# How a nanobody fits a bacterial DUF4258 protein

The starting design is a nanobody that lays its framework and all three CDR loops against a bacterial DUF4258 domain-containing protein. Every structure and outcome described here is computed, and none comes from a measurement.

Target sequence: MKHIIFSDHALKQMLERGASREEIIQTIRHGERIPAKHGRMSYRHNFQHNGDWGGKFYRVKQVMPIVKEEKSVIVVTVYVFYF

Starting nanobody: DVQLVESGGGLVQPGGSLRLSCAASGFTFRRVYMGWFRQAPGKEREFIGAIGGGSGSTWYAYSEKGRFTISRDNSKNTLYLQMNSLRPEDTAVYYCAAGAFNSGSPSIELYWGQGTLVTVSS

Folding the sequences together gives this model.
Amino acid sequence: MKHIIFSDHALKQMLERGASREEIIQTIRHGERIPAKHGRMSYRHNFQHNGDWGGKFYRVKQVMPIVKEEKSVIVVTVYVFYF
Amino acid sequence: DVQLVESGGGLVQPGGSLRLSCAASGFTFRRVYMGWFRQAPGKEREFIGAIGGGSGSTWYAYSEKGRFTISRDNSKNTLYLQMNSLRPEDTAVYYCAAGAFNSGSPSIELYWGQGTLVTVSS
């Protein structure tokens, strides 16, 4: 397994968007792999949330890191969606 | 209303330690991702690190050299920053932040406290 490295931008986005290191790692290891722009890859994985976010109730949190795959997997940014 | 109130700043000698607190209200604290930032005079606000909801794993900016520890007490709705081995370059206003969330949108705005001043000087 390649080592996963987080960019400074991604570390800040994890706070801003509500995704943990563990969720992102699980998404890269076990999630759906989808091509992204500029030769990058995205991964996505749904997590049970069953809780409030921004004053609204959501059942599912989808975590979608965007990565550059080299010798290591570099998390460049992270998107998070709630359903 | 979301409120974040930092405390615990002050004057400390190089090599000293300081623990900052951030009292939070107006949201379900245990579920919200929380973080610390700082702003030194004449510089942009710098991310220090963050802690997730629940039992809360932490992560830190790479510029952080392992001297700072973030923790939370969900029973007291309080976020902490333990700072050790302080140096003059750690002099800054320290800000607590809470993740702001919009339904179905990647647009993000953090909620901020007023800041607490830490001065490291002999």

Residues are numbered sequentially along each chain, without an antibody numbering scheme.

At the center of the site is a target helix carrying Leu11 and Leu15. The nanobody surrounds Leu15 with Tyr33, Phe37, Ala50, Trp59 and Leu110, while its Phe47 and Tyr62 cover Leu11. CDR3 reaches out to the target's Arg17, Trp53, Tyr58 and Tyr79. Each design below is made from, and compared with, the best one so far, called the baseline.

## Tyr33 in CDR1

The first design combines Y33I, T58Q and F101V, and is predicted to bind far worse. In the baseline, Tyr33 lies against the target's Leu15, Gly18 and Ala19, and hydrogen bonds to Glu23 and the Ser20 backbone. The binder's Thr58 grazes target Arg21, and its Phe101 rests on target Trp53. The variant cannot be placed reliably, and no single replacement can be blamed.

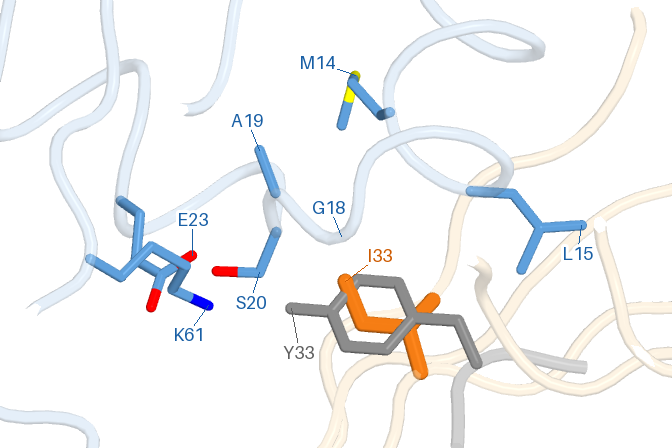
Y33I near target Leu15, Ser20 and Glu23, with the old side chain in gray, the new one in orange and target residues in blue. Each close-up shows one of several predicted models, with close polar atoms joined by dashes; a bond that most other predictions lack is treated as absent in the text.

Y33G alone is expected to hurt. Glycine has neither the ring that covers target Leu15 nor a hydroxyl for hydrogen bonding, which may be why the model finds no dependable pose.

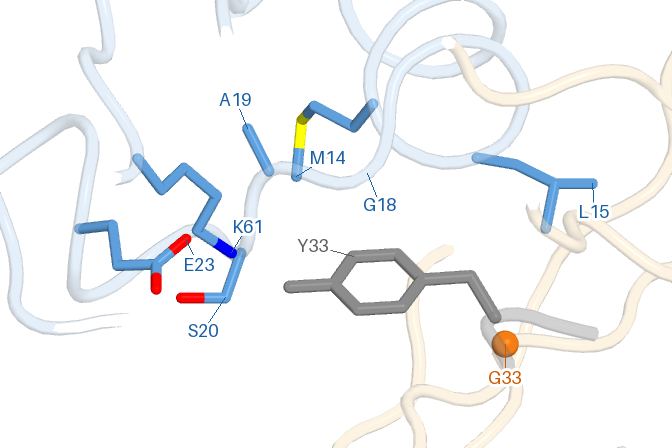
Y33G beside target Leu15, Gly18, Ala19 and Glu23.

With Y33D, the nanobody is far less likely to bind, by the model, and its placement is again uncertain. Aspartate gives up the ring and would also bring a negative charge near target Glu23, a plausible extra penalty.

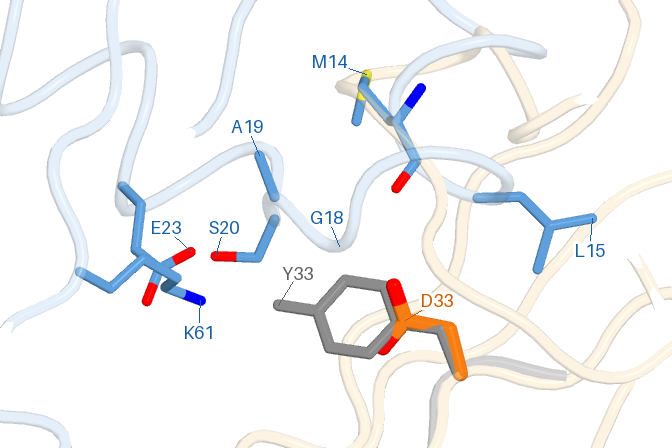
Y33D laid onto the earlier design's pose, near target Leu15, Glu23 and Lys61.

## CDR3 and the surroundings of target Leu15

F101G is predicted to improve binding, and becomes the baseline. Where the phenylalanine leans on target Trp53, glycine only brushes Glu16, Trp53 and Gly54. The binder's Pro106 also loses its backbone hydrogen bond to target Arg17 and its contact with Tyr79. These losses do not explain a gain, though glycine's flexibility might let the loop settle more comfortably.

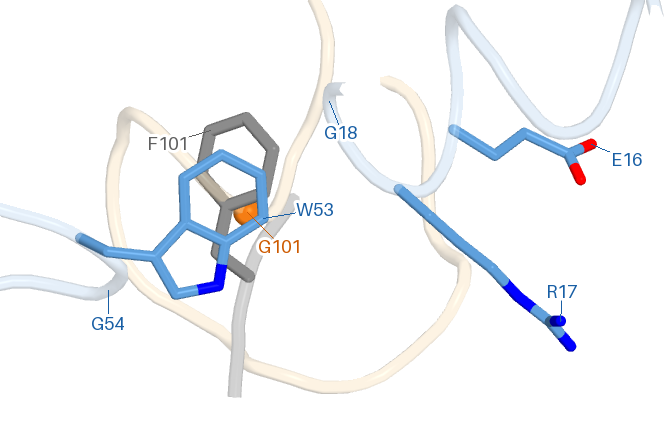
F101G with target Glu16, Trp53 and Gly54.

G99M, in the same loop, is predicted to impair binding severely. The binder's Gly99 sits just within reach of target Leu15, and with methionine there is no convincing pose. A long side chain probably has too little room.

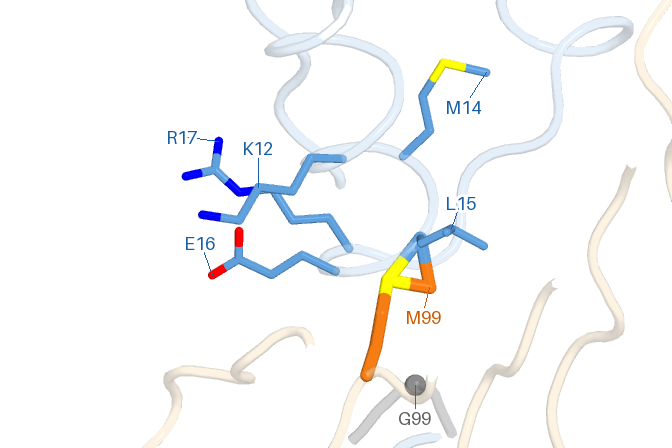
G99M next to target Leu15, Glu16 and Arg17.

In CDR1, G35A is expected to hurt badly. Gly35 also skims target Leu15, and one added methyl group leaves the complex poorly defined. Tight packing or a backbone that needs glycine could each account for this.

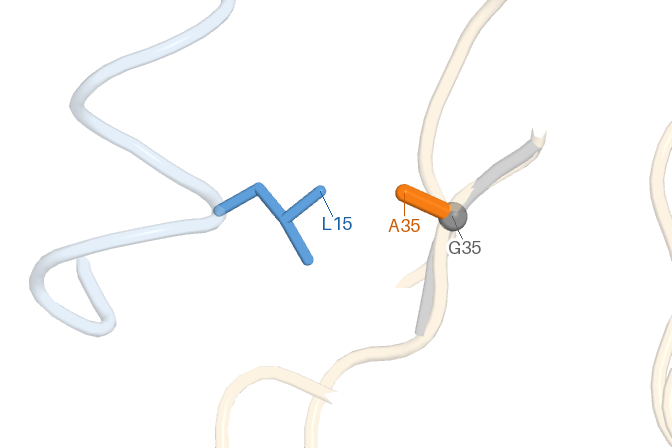
G35A laid onto the earlier design's pose, beside target Leu15.

Back in CDR3, N102R is predicted to be helpful, and joins F101G in the baseline. Asn102 makes only glancing contact with target Trp53, the arginine has no lasting partner, and the binder's Ile108 eases off target Arg17. The contacts leave this gain unexplained.

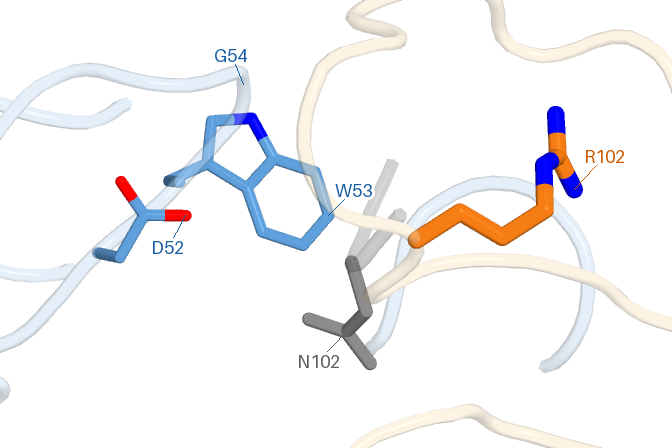
N102R near target Asp52, Trp53 and Gly54.

## CDR2 and CDR3 along the target's helices

A50V makes the design much less likely to bind, by the model. The binder's Ala50 meets target Leu15 directly, whereas the valine variant has no trustworthy placement. A branched side chain likely overfills a space that suits one methyl group.

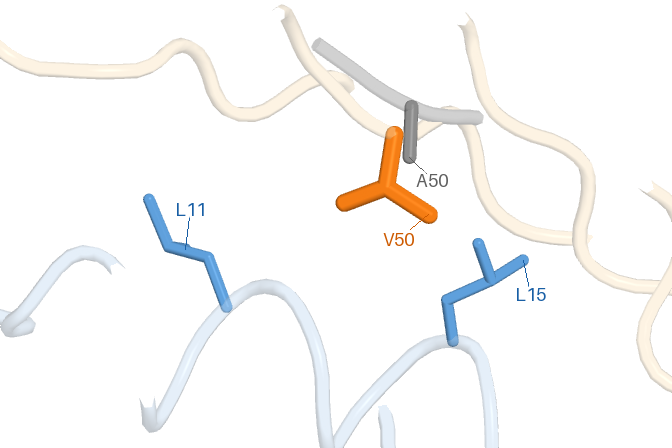
A50V facing target Leu11 and Leu15.

W59S is predicted to be very harmful. The binder's Trp59 spans the target's Leu11, Met14, Leu15 and Arg21, and hydrogen bonds to the Leu11 backbone. Tryptophan offers a broad nonpolar face and a hydrogen bond donor in one side chain. Serine is presumably too short to stand in for it, and no reliable pose emerges.

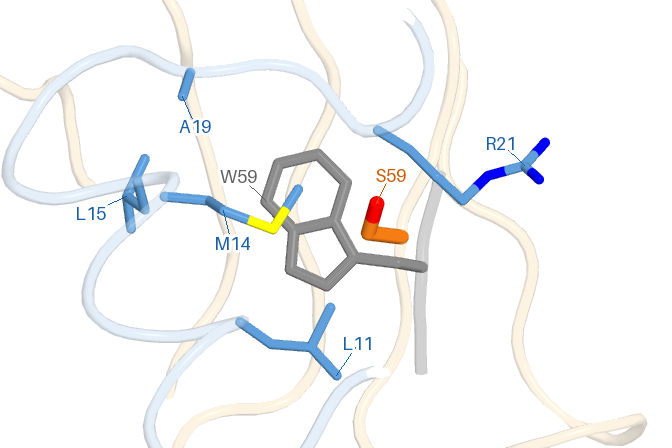
W59S among target Leu11, Met14, Leu15 and Arg21.

The design carrying L110V is predicted to bind much worse. The binder's Leu110 touches both Leu15 and Glu16 of the target, while valine keeps only Glu16. Both side chains are hydrophobic, so the likely problem is reach: one carbon shorter, valine leaves that side of Leu15 uncovered.

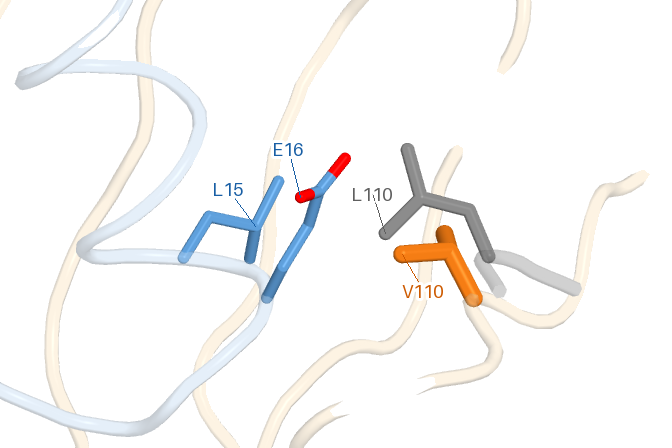
L110V against target Leu15 and Glu16.

S57E is predicted to be harmless but no help, so it is not carried forward. The binder's Ser57 hydrogen bonds to target Glu22. Glutamate instead bonds to target Ser20 and lies along Arg21, but it sits near the like charge of Glu22, and the binder's Trp59 loses its Arg21 contact. The gains and costs appear to cancel.

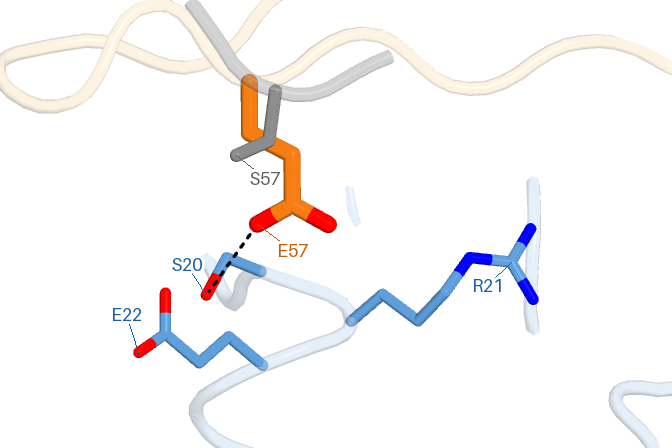
S57E with target Ser20, Arg21 and Glu22.

Together, Y33W, G99N and L110F are expected to hurt greatly. All three binder positions border target Leu15 in the baseline, with Tyr33 also covering Gly18 and Ala19, and Leu110 meeting Glu16. Each replacement is larger, so crowding may explain why the model cannot settle on a pose, though their effects cannot be separated.

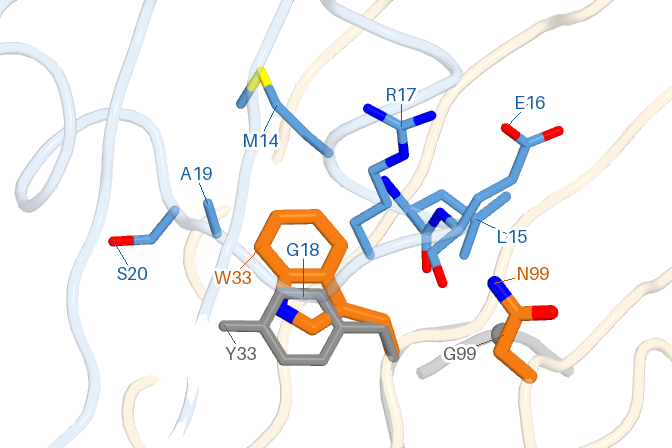
Y33W and G99N laid onto the earlier design's pose, around target Leu15, Gly18 and Ala19.

## The loops around target Trp53 and Gly54

Together, G52S, G104S and I108Y are expected to help, and all three enter the baseline. Gly104 only skims the target, but Ser104 nestles against target Gly54 and Lys56 and forms a backbone-to-backbone hydrogen bond with Gly54. Tyr108 lies against target Arg17, which Ile108 hardly reaches; aromatic rings often pair well with arginine's flat, charged end. Ser52 adds a faint touch on target Ser20 where glycine has no steady contact. Any of these could contribute.

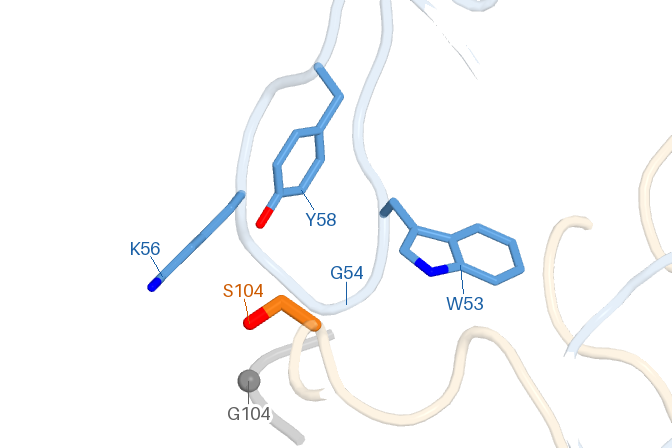
G104S near target Gly54 and Lys56, with the old binder laid onto the new pose.

The combination of R31D, Y33F and L110R is predicted to impair binding sharply. In the current baseline, Arg31 hydrogen bonds to the backbone of target Asp52. Tyr33 now bonds to target Lys61 and the Gly18 backbone, and also reaches Trp53. In the variant the pose shifts, Asp31 and Phe33 have no steady partners, and Arg110 trades target Leu15 and Glu16 for a graze of Tyr58. The binder's Trp59, Tyr62 and Ala100 lose contacts too. Like charges near target Asp52, a missing hydroxyl and a charge beside Leu15 are all possible causes.

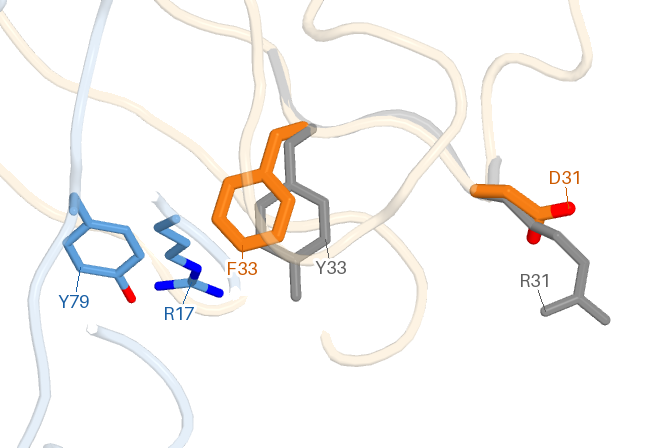
Y33F and R31D with target Arg17 and Tyr79, the old binder laid onto the new pose.

With F29I, R31Y and G101F, the nanobody is predicted to bind about as well, and the baseline stands. Position 29 stays off the target, while position 31 moves from target Asp52 to Asn50. Phe101 exchanges glycine's backbone hydrogen bond to target Gly54 for packing against Gly54, Tyr58 and Tyr82. The binder's Tyr33 leaves target Leu15 and Trp53 for Ser20 and Glu23, and its Trp59 loses Arg21. In this company, a large residue at 101 seems tolerable.

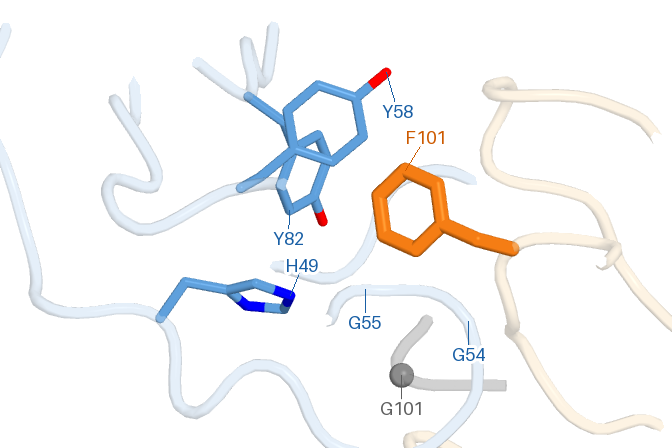
G101F near target Gly54, Tyr58 and Tyr82, with the old binder laid onto the new pose.

A design with Y33F, S57R and S103T is far less likely to bind, by the model. It adopts a different pose, with Phe33 on the target's Asp8, Leu11 and Lys12. Arg57 lacks serine's hydrogen bond to target Glu22, and Thr103 loses the light contact with Trp53 and Gly54. The Tyr33 hydroxyl may help fix the nanobody's orientation, although Y33F is never tested alone.

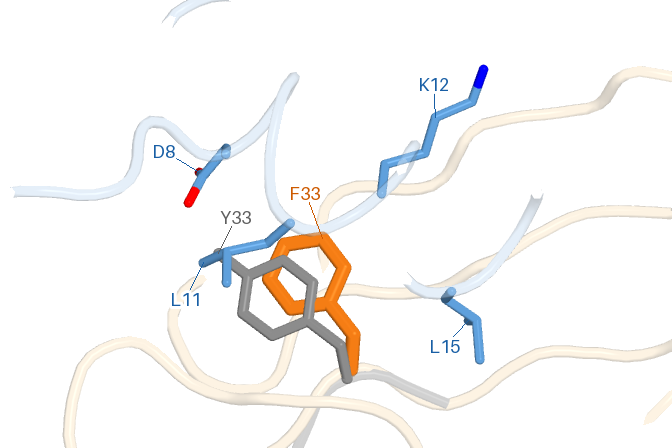
Y33F by target Asp8, Leu11 and Lys12, with the old binder laid onto the new pose.

R31Y, Y33S and G101F are predicted to be very harmful as a set. No reliable pose replaces the baseline's hydrogen bonds from these positions to target Asp52, Gly18, Lys61 and Gly54. Because R31Y and G101F are tolerated alongside F29I, suspicion falls on the loss of Tyr33.

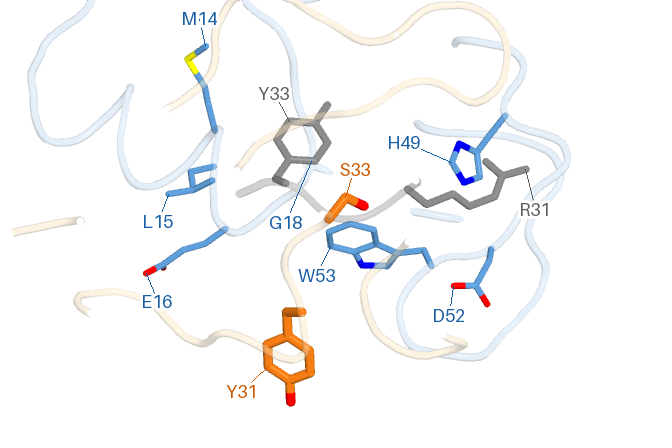
Y33S and R31Y with target Leu15, Gly18, Asp52 and Trp53.

Combining A50T, A100Q and S107N gives a design predicted to bind far worse. In the baseline, Ala50 meets target Leu15, and Ser107 brushes target Glu16. Ala100 tucks against target Arg17 and Trp53 while hydrogen bonding to Leu15, backbone to backbone. The variant's placement is uncertain. Threonine is branched like the valine tried at 50, and glutamine may crowd position 100, but neither is isolated here.

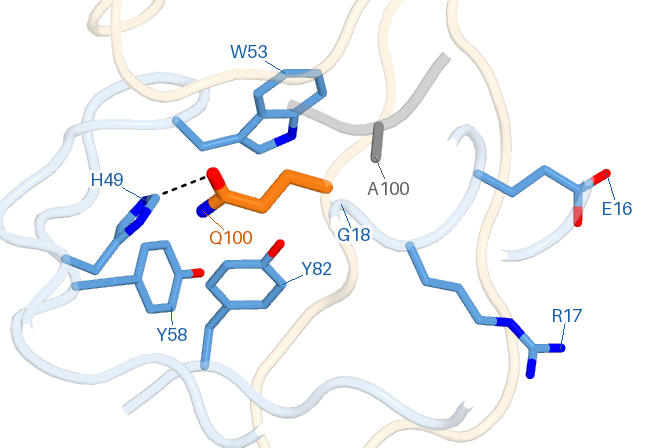
A100Q among target Glu16, Arg17 and Trp53.

The set G101T, R102Y and S107T is expected to hurt. Thr101 rests on target Trp53 but lacks the backbone hydrogen bond to Gly54, and positions 102 and 107 lose their faint contacts. The binder's Tyr33 turns from target Trp53 and Lys61 toward Ser20 and Glu23, and its Arg31 loses the bond to Asp52. Similar shifts accompany the harmless design with Phe101, so contacts explain this result only in part.

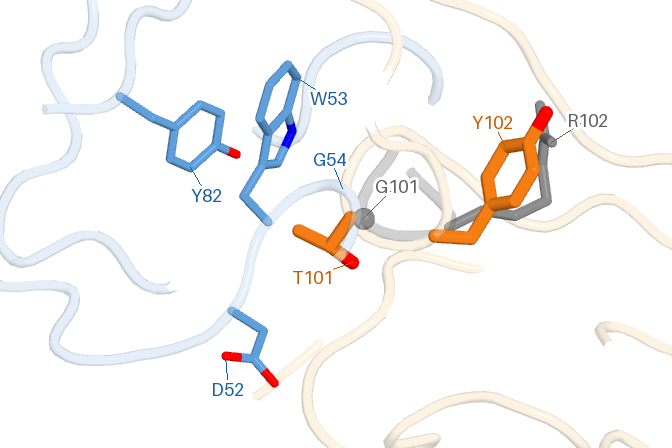
G101T and R102Y near target Asp52, Trp53, Gly54 and Tyr82.

## The whole interface

The best design of the series carries G52S, F101G, N102R, G104S and I108Y, and is predicted to bind far better than the start, with a confidently modelled interface.

Final nanobody: DVQLVESGGGLVQPGGSLRLSCAASGFTFRRVYMGWFRQAPGKEREFIGAISGGSGSTWYAYSEKGRFTISRDNSKNTLYLQMNSLRPEDTAVYYCAAGAGRSSSPSYELYWGQGTLVTVSS

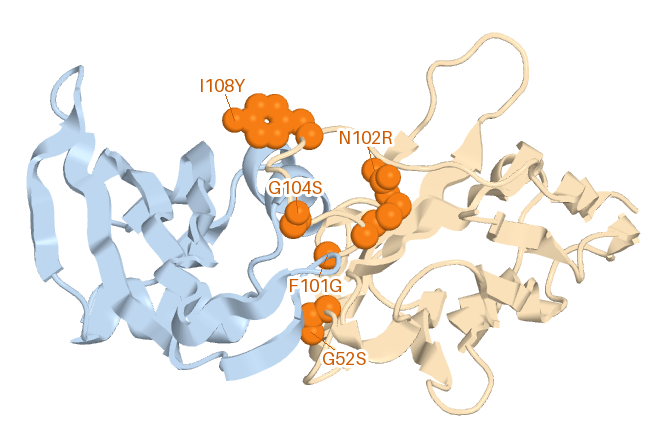
The final complex, with the target in pale blue, the binder in pale orange and side chains that differ from the start as orange spheres.

The predictions favor a close hydrophobic fit around the target's Leu15 and Leu11. The binder's Tyr33 and Trp59 supply large rings that also hydrogen bond, and Leu110 supplies nonpolar reach. Its Phe37, Phe47 and Tyr62 complete the patch, though they are never varied. Between these large residues, the model prefers very small ones: glycine at 35 and 99, and alanine at 50.

Toward the edge, the favored CDR3 makes backbone hydrogen bonds from Ala100 to target Leu15 and from Gly101 and Ser104 to target Gly54, and sets Tyr108 against target Arg17. There is some latitude at the rim, where binder position 57 accepts serine or glutamate, and 31 and 101 accept aromatic residues in one combination.

The changes to avoid, by these predictions, are replacing the binder's Tyr33, shortening Trp59 or Leu110, and adding bulk at 35, 50 or 99.